# Minibinder mutations at an EVE domain interface

The target is an EVE domain from Pseudomonadota: MTRYWIAVACYEHVRIGREGGFMQVCHGKATPLKRLREGDIVAYYSPTERLGEKSPCQSFTSIGRVAGGEPYQVHMFDEFYPYRRDVVWFDAQVARLDHCWPD

The starting design is a 90-residue minibinder: MKNKILINLEGVLSEFKAEEIFNFIMDILKNPKLKKKRQAIIDILESDENLTLKELEKKYGKVFSKKELKKVKVIMELRLESYEEWKKEQ

Predicted complex (target, then binder):
């Protein structure tokens, strides 16, 4: 049975994940990502465009299907070593998210 | 703000399947004519409130039907459950 998840992240982080075919949640924690299973549906909700800024987005900004594999750790910058999980992100038109994207 | 939370739509016992809750949210957010419903969902997703069904009826009863308010209550419970899970992992 397909499970459904909503992840919350600023739009900037969603775009990075879409370009790289992955997701991050909860400040880069591994444990939440381990709850996901291959084939689960994840939709991103983005309250803001950038983290820590008053730049409202308030839109669902991506939807995709969790890929196989386990969470893996990367170095992004400075002392930030988040965990990621691979996701096959759907095109906005196919997922009917096009009016939820900022103009 | 509770950004970076991962919400499991099967995270509470409810009369609705997770797919029903997901589709309810997505249908509201995709329809530009549903501005009041859209704003209510946004407020709930970004709020720490824990309202009873009666309190939700007082606050959103002119926005949602009684049937819809039951789904809204489930959404609120799912967000709160996900926040409690996040707190345990800090």
């Amino acid at each position: 049975m397909t499970r459904y998840w909503i992840a919350v992240a600023c739009y900037e982080h969603v775009r990075i994940g879409r370009e790289g075919g992955f997701m991050q949640v909860c400040h880069g924690k591994a444990t939440p990502l381990k709850r996901l299973r291959e084939g689960d549906i994840v939709a991103y909700y983005s309250p803001t465009e950038r983290l820590g800024e008053k730049s409202p987005c308030q839109s669902f900004t991506s939807i995709g299907r969790v890929a196989g594999g386990e969470p893996y750790q990367v170095h992004m910058f400075d002392e930030f070593y988040p965990y990621r999980r691979d996701v096959v992100w759907f095109d906005a038109q196919v997922a009917r998210l096009d009016h939820c994207w900022p103009d | 703000m509770k950004n970076k939370i991962l919400i499991n739509l099967e995270g509470v016992l409810s009369e609705f399947k997770a797919e029903e809750i997901f589709n309810f949210i997505m249908d509201i957010l995709k329809n530009p004519k549903l501005k009041k419903k859209r704003q209510a969902i946004i407020d709930i997703l970004e709020s720490d409130e824990n309202l009873t069904l009666k309190e939700l009826e007082k606050k959103y009863g002119k926005v949602f039907s009684k049937k819809e308010l039951k789904k809204v209550k489930v959404i609120m419970e799912l967000r709160l459950e996900s926040y409690e899970e996040w707190k345990k992992e800090q």

The site combines a strand edge with a largely hydrophobic face. Binder residues 4 to 9 run along target Tyr4, Ile6 and Val8, forming backbone hydrogen bonds. The binder's first two helices cover target Tyr4, Ala43, Tyr45, Phe60 and Ile63, and its fourth helix reaches target Pro32 and Arg35.

All structures and changes in binding described here are computed, and none has been tested by experiment. Each step makes one mutation in the incumbent, the best design so far, and is compared with it.

## Helix contacts with the target's tyrosines

The first step is E46F, in the binder's second helix, where Glu46 hydrogen-bonds to target Tyr45 and rests against both that ring and Pro47. Adding this mutation should make binding weaker. The model cannot place the mutant reliably, so its contacts are unknown, but phenylalanine has no way to supply the hydrogen bond.

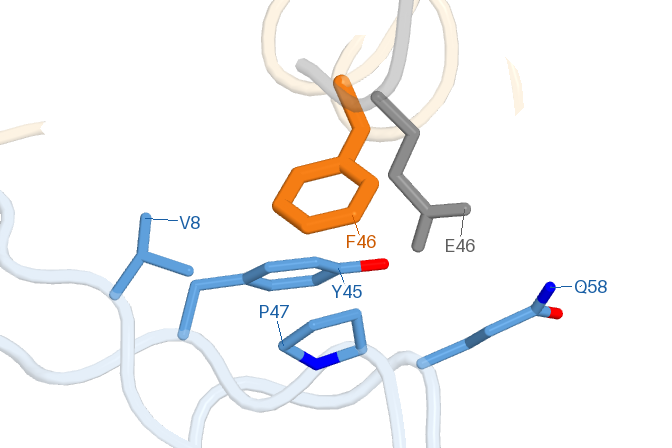
E46F is shown with the old side chain in gray, the new one in orange, and target Val8, Tyr45, Pro47 and Gln58 in blue. Here and below, any dashes link polar atoms that lie close in one sampled model; some don't hold up in repeat predictions, and the text doesn't count them.

E19M replaces a first-helix glutamate that lies against target Tyr4. It is predicted to weaken affinity, and the starting design remains the incumbent. No dependable bound structure emerges to explain the loss.

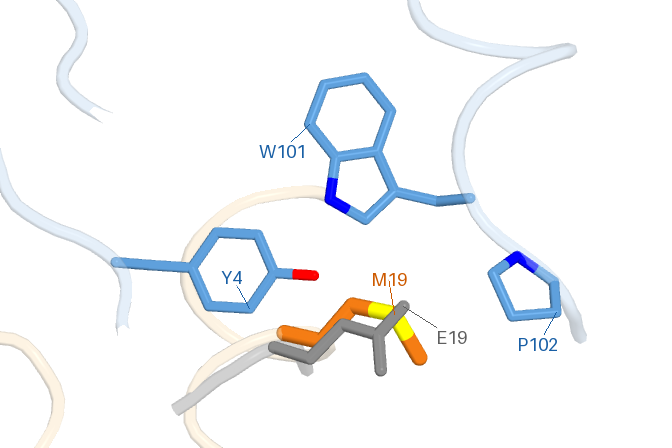
E19M is shown with target Tyr4, Trp101 and Pro102.

## The strand and its flanking loops

K4E reverses a charge in the loop before the binder's strand, where Lys4 makes backbone hydrogen bonds with target Val8 and Cys26. Modelled binding improves greatly, and the mutant becomes the incumbent. Glu4 keeps the Cys26 bond and gives up the one to Val8, while settling against target His27 and hydrogen-bonding to its backbone. A carboxylate can accept a bond from a backbone NH, as lysine's amine cannot, which may anchor the loop.

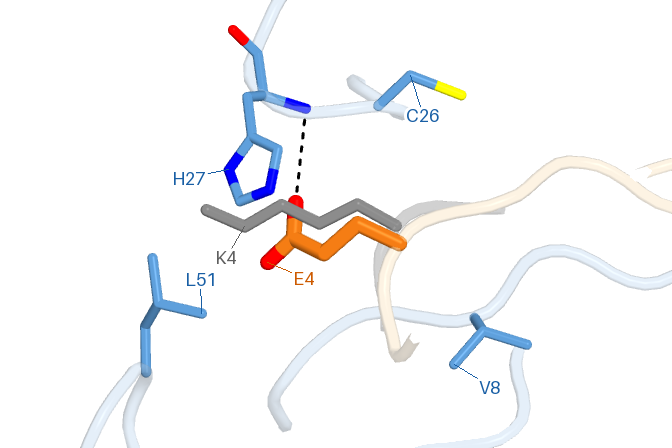
K4E is shown with target Val8, Cys26, His27 and Leu51.

L9V shortens the residue just after the strand, where Leu9 pairs with the backbone of target Tyr4 and touches Tyr4 and Ile6. The expected consequence is much weaker binding. Val9 retains those contacts and adds target Trp5, and binder Leu29 reaches target Tyr45. The contacts do not explain the drop, though valine may fill the space less well.

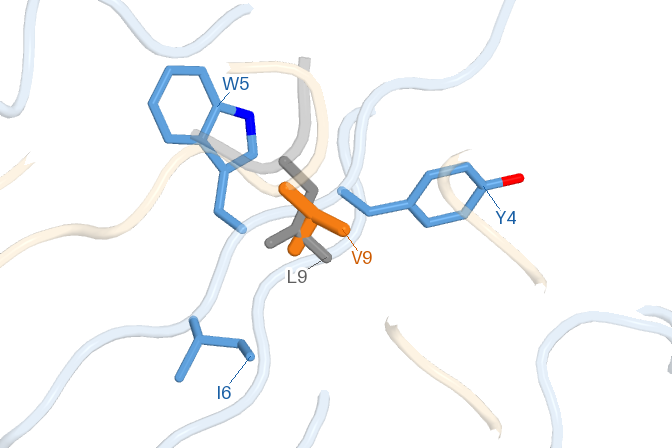
L9V is shown with target Tyr4, Trp5 and Ile6.

I7F puts a ring on the strand, where Ile7 both packs against target Ile6 and bonds to its backbone. This should make binding far weaker. Phe7 keeps both interactions, and binder Glu85 gains a salt bridge to target Arg35. The contacts reveal no defect, but a ring may fit this space worse than compact, strand-favoring isoleucine.

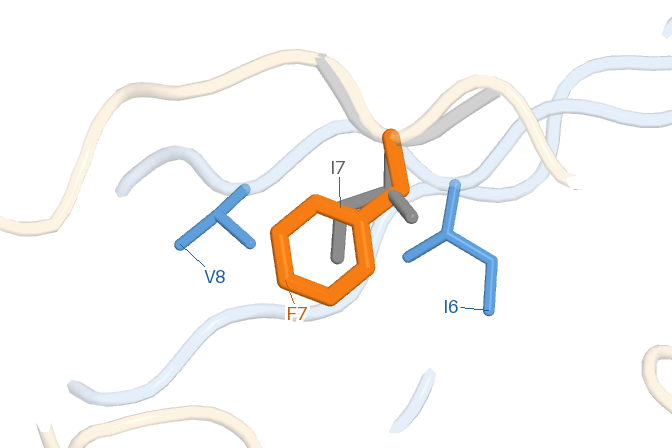
I7F is shown beside target Ile6 and Val8.

E4H replaces the loop glutamate that engages target Cys26 and His27. It lowers predicted affinity, so Glu4 stays. His4 keeps the Cys26 bond, touches target Val8, Ala9, Cys10 and Leu51, and hydrogen-bonds to the Cys10 backbone. Like lysine, it misses His27, suggesting that this particular interaction is worth more than broader contact.

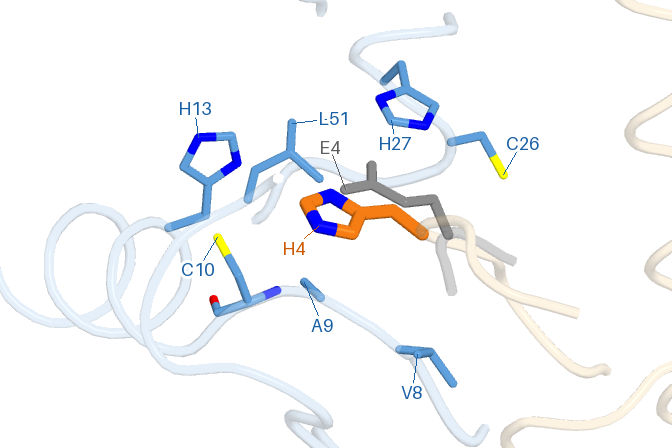
E4H is shown among target residues including Val8, Cys10, Cys26, His27 and Leu51.

## Around target Ile6

I25M changes a first-helix residue that touches target Ile6 in the incumbent. Computed binding remains comparable, and the mutation is not kept. Met25 touches the same residue, so one aliphatic side chain apparently stands in for the other.

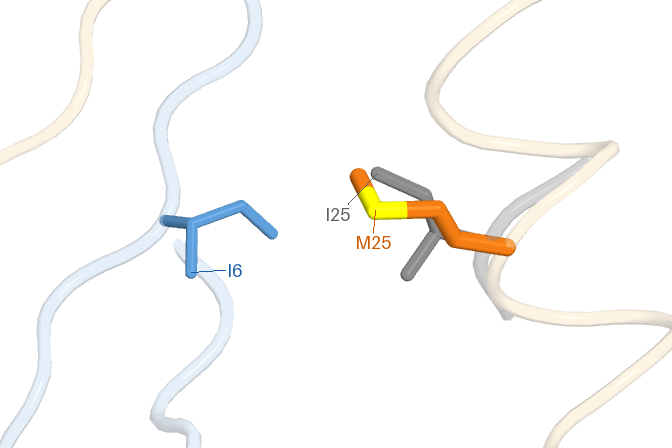
I25M is shown next to target Ile6.

I7Y returns to the strand isoleucine paired with target Ile6. The predicted consequence is greatly weakened binding. There is no trustworthy model of the new contacts, but together with I7F the result suggests that aromatic bulk does not suit position 7.

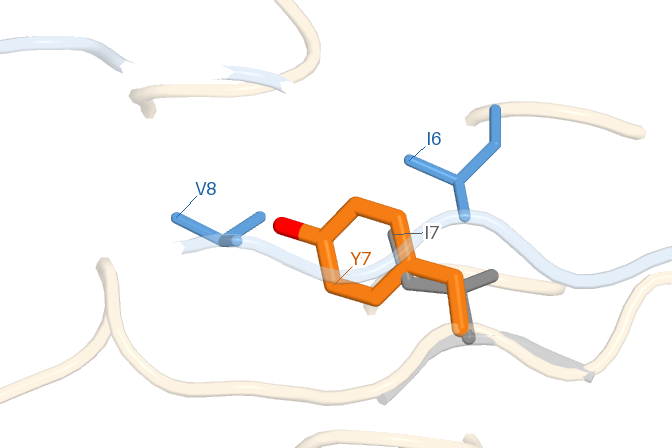
I7Y is shown with target Ile6 and Val8.

L45Y enlarges the binder's Leu45, a second-helix residue lying against target Tyr45. Adding it should make binding much weaker. The new tyrosine contacts target Ile6 instead. Binder Glu85 gains a salt bridge to target Arg35, but binder Glu4 loses its bond to target His27, and binder Met26 and Glu46 lose touch with target Ala43 and Pro47, respectively. The larger ring probably disturbs how the whole binder sits.

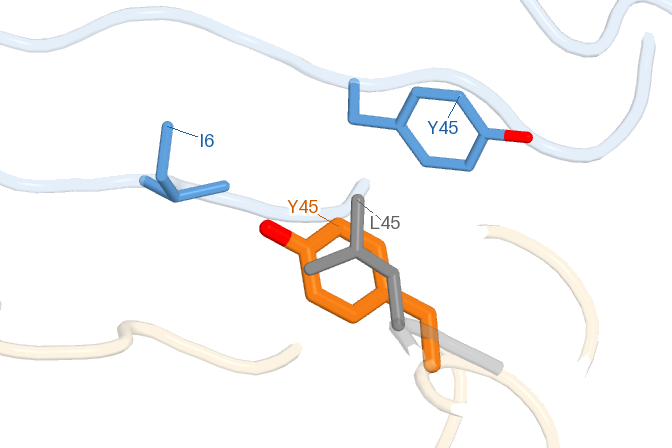
The binder's L45Y is shown with target Ile6 and Tyr45.

F22M removes a first-helix ring that sits among target Tyr4, Ile6, Ile41, Ala43 and Ile63. It improves predicted affinity and joins K4E in the incumbent. Met22 touches only Tyr4 and Ala43, and binder Met26 loses its Ala43 contact. However, binder Ala18 now meets target Tyr4, and binder Leu29 meets target Tyr45. A slimmer, flexible side chain may let the helix settle more closely along its length.

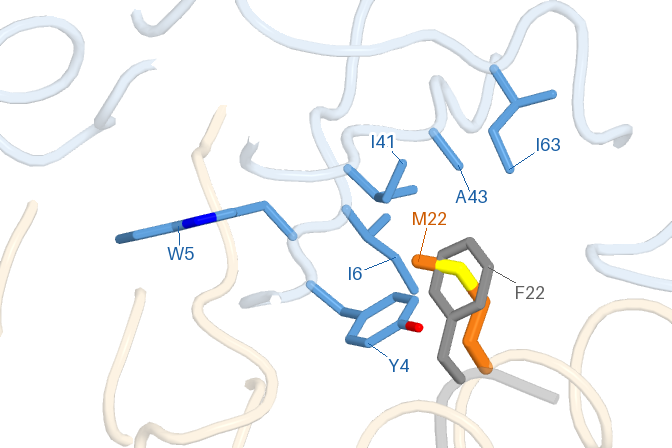
F22M is shown with target Tyr4, Trp5, Ile6, Ile41, Ala43 and Ile63.

I25F places a ring one turn along that helix, where Ile25 now rests on target Phe60. Binding deteriorates in the prediction. Phe25 contacts target Ile6 instead, and binder Met22 also picks up Ile6, while binder Glu46 stops packing against target Tyr45. Since methionine is tolerated at position 25 in the earlier incumbent, the ring's rigid bulk is the likely problem.

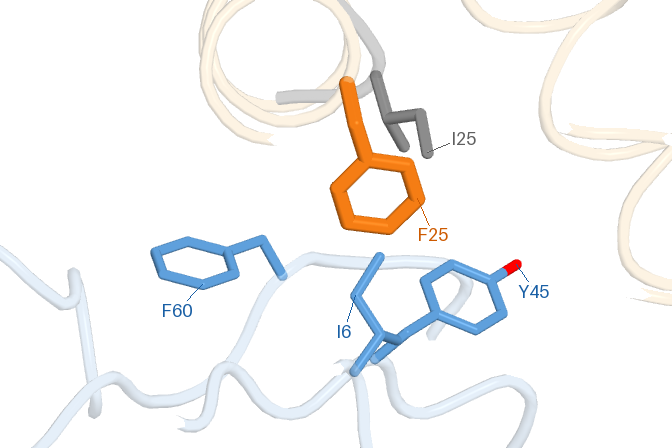
I25F is shown with target Ile6, Tyr45 and Phe60.

## Along the strand and the first helix

I5L alters a loop residue whose backbone hydrogen-bonds to target Val8. The expected result is preserved binding, and Ile5 stays. Leu5 makes the same bond, which presumably depends little on where the side chain branches.

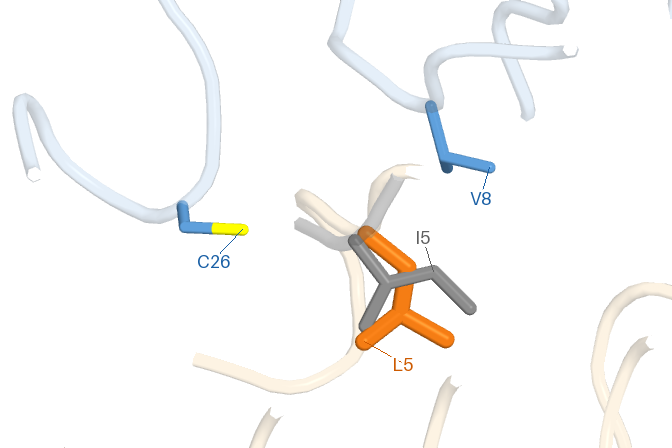
I5L is shown with target Val8 and Cys26.

D27E lengthens a first-helix aspartate that forms a salt bridge with target Arg96. It should make no appreciable difference to binding and is not carried forward. Glu27 has no persistent target contact, while binder Met1, Met26 and Lys30 gain contacts with target His27, Trp101 and Asp98, respectively. Either these compensate or the bridge contributes little.

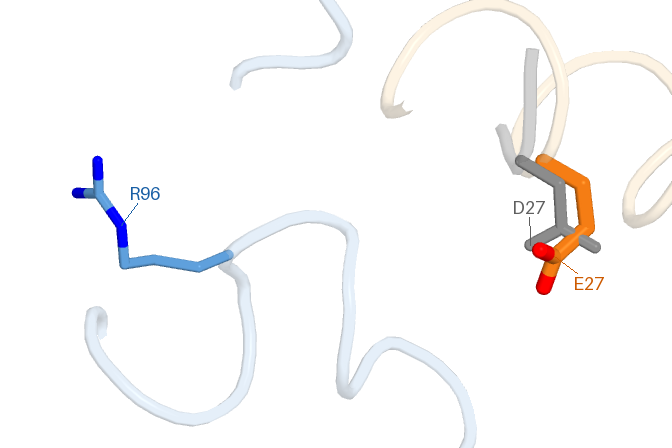
D27E is shown with target Arg96.

N8Q extends the strand's Asn8, which lies against target Trp5. Predicted affinity stays about as it is, and the incumbent is unchanged. Gln8 finds no lasting partner, and the binder shifts. It loses the bonds from its Glu4 and Ile5 to target His27 and Val8, along with Leu6's contact with target Trp5. In exchange, binder Met22 and Leu45 reach target Phe60, and Leu45 also meets target Ile6. The added helix packing may offset the losses around the strand.

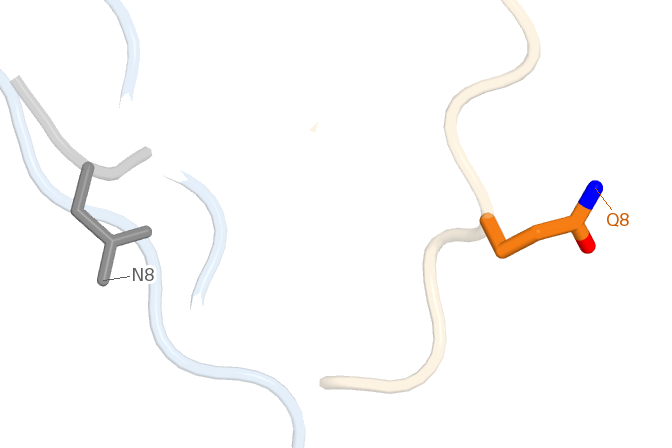
N8Q is shown with the old binder laid onto the new pose and no target residue near enough to draw.

D27N removes the charge that pairs binder Asp27 with target Arg96. Modelled binding remains comparable, so Asp27 is retained. Asn27 makes no consistent contact with the target and nothing is gained elsewhere, which supports the view that this salt bridge is dispensable.

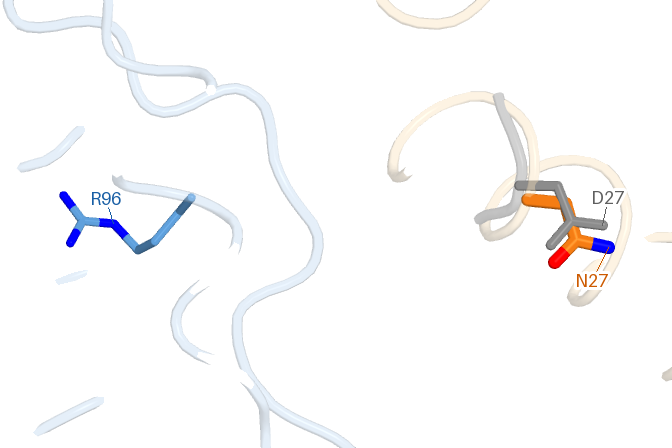
D27N is shown with target Arg96.

N8S shortens the strand asparagine beside target Trp5. The computed consequence is much weaker binding. Ser8 still touches Trp5, and binder Met22 gains target Ile6, but binder Leu9 loses Ile6 and binder Glu4 loses its bond to target His27. Serine may unsettle the strand without the degree of compensating packing seen with glutamine.

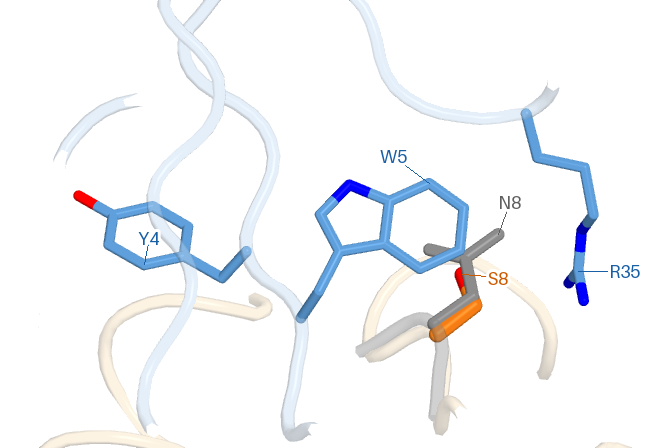
N8S is shown with target Tyr4, Trp5 and Arg35.

L29F enlarges a leucine near the end of the first helix that contacts target Tyr45 and Phe60. Adding it should make binding tighter, and it enters the incumbent. Phe29 has the same partners, so the gain plausibly comes from a fuller fit between aromatic rings.

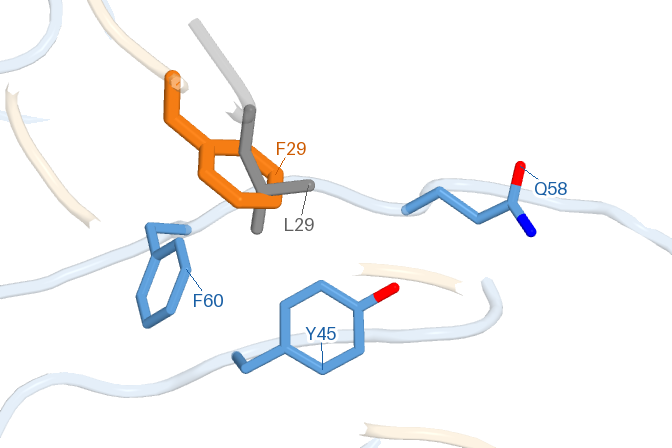
L29F is shown with target Tyr45, Gln58 and Phe60.

K30R changes the neighboring binder lysine, which only grazes target Asp98. It is expected to leave affinity much as it is, and Lys30 stays. Arg30 makes similarly glancing contact, so neither positive side chain seems placed to exploit the aspartate.

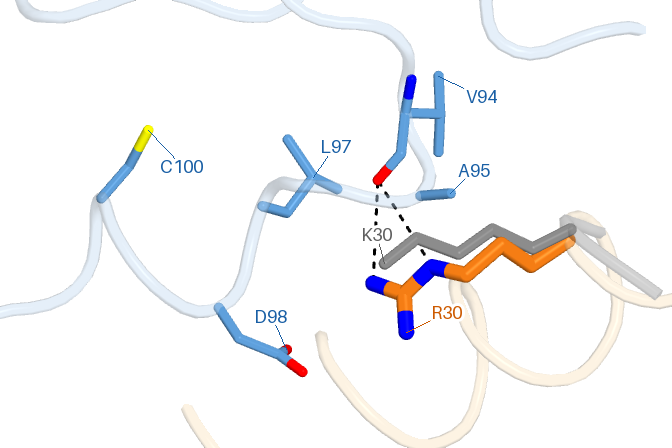
K30R is shown with target Val94, Ala95, Leu97, Asp98 and Cys100.

N8F puts a ring in place of the strand asparagine that touches target Trp5. Predicted binding deteriorates, and the mutation is dropped. Phe8 lies against target Arg3 instead, and binder Glu89 loses its salt bridge to target Arg35. The ring may not fit the space beside Trp5, nudging the binder out of position.

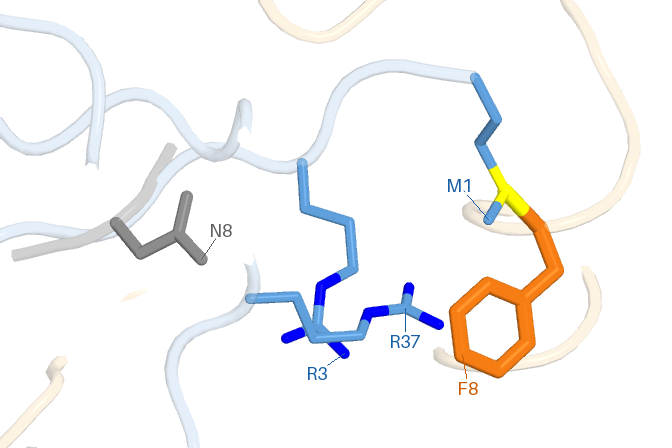
N8F is shown with target Met1, Arg3 and Arg37, with the old binder laid onto the new pose.

## The whole interface

The best design carries K4E, F22M and L29F and is predicted, with a confidently modelled interface, to bind far better than the start: MKNEILINLEGVLSEFKAEEIMNFIMDIFKNPKLKKKRQAIIDILESDENLTLKELEKKYGKVFSKKELKKVKVIMELRLESYEEWKKEQ

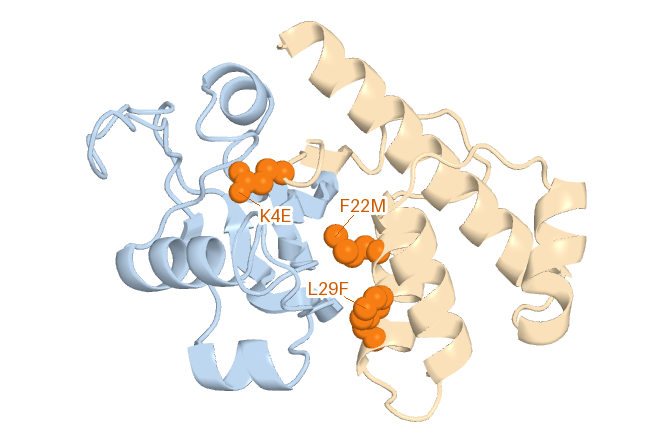
The final complex is shown with the target in pale blue, the binder in pale orange and the side chains that differ from the start as orange spheres.

The predictions favor a binder that pairs with the backbone of target Val8, Ile6 and Tyr4 through its positions 5, 7 and 9. Binder position 5 accepts isoleucine or leucine, but isoleucine is strongly preferred to an aromatic residue at 7, as is leucine to valine at 9. Position 8 does best with an amide side chain. Glutamate is favored at 4, where in the final model it hydrogen-bonds to target His13 as well as the Cys26 and His27 backbones.

On the hydrophobic face, the models favor flexible methionine at binder position 22, an aliphatic residue at 25, and phenylalanine at 29 against target Tyr45 and Phe60. They also support keeping binder Glu19, Leu45 and Glu46, although each faces only one alternative. Conservative changes at 27 and 30 offer no predicted gain. The choices they disfavor are serine at 8, valine at 9, methionine at 19, and the aromatic rings tried at 7, 8, 25, 45 and 46.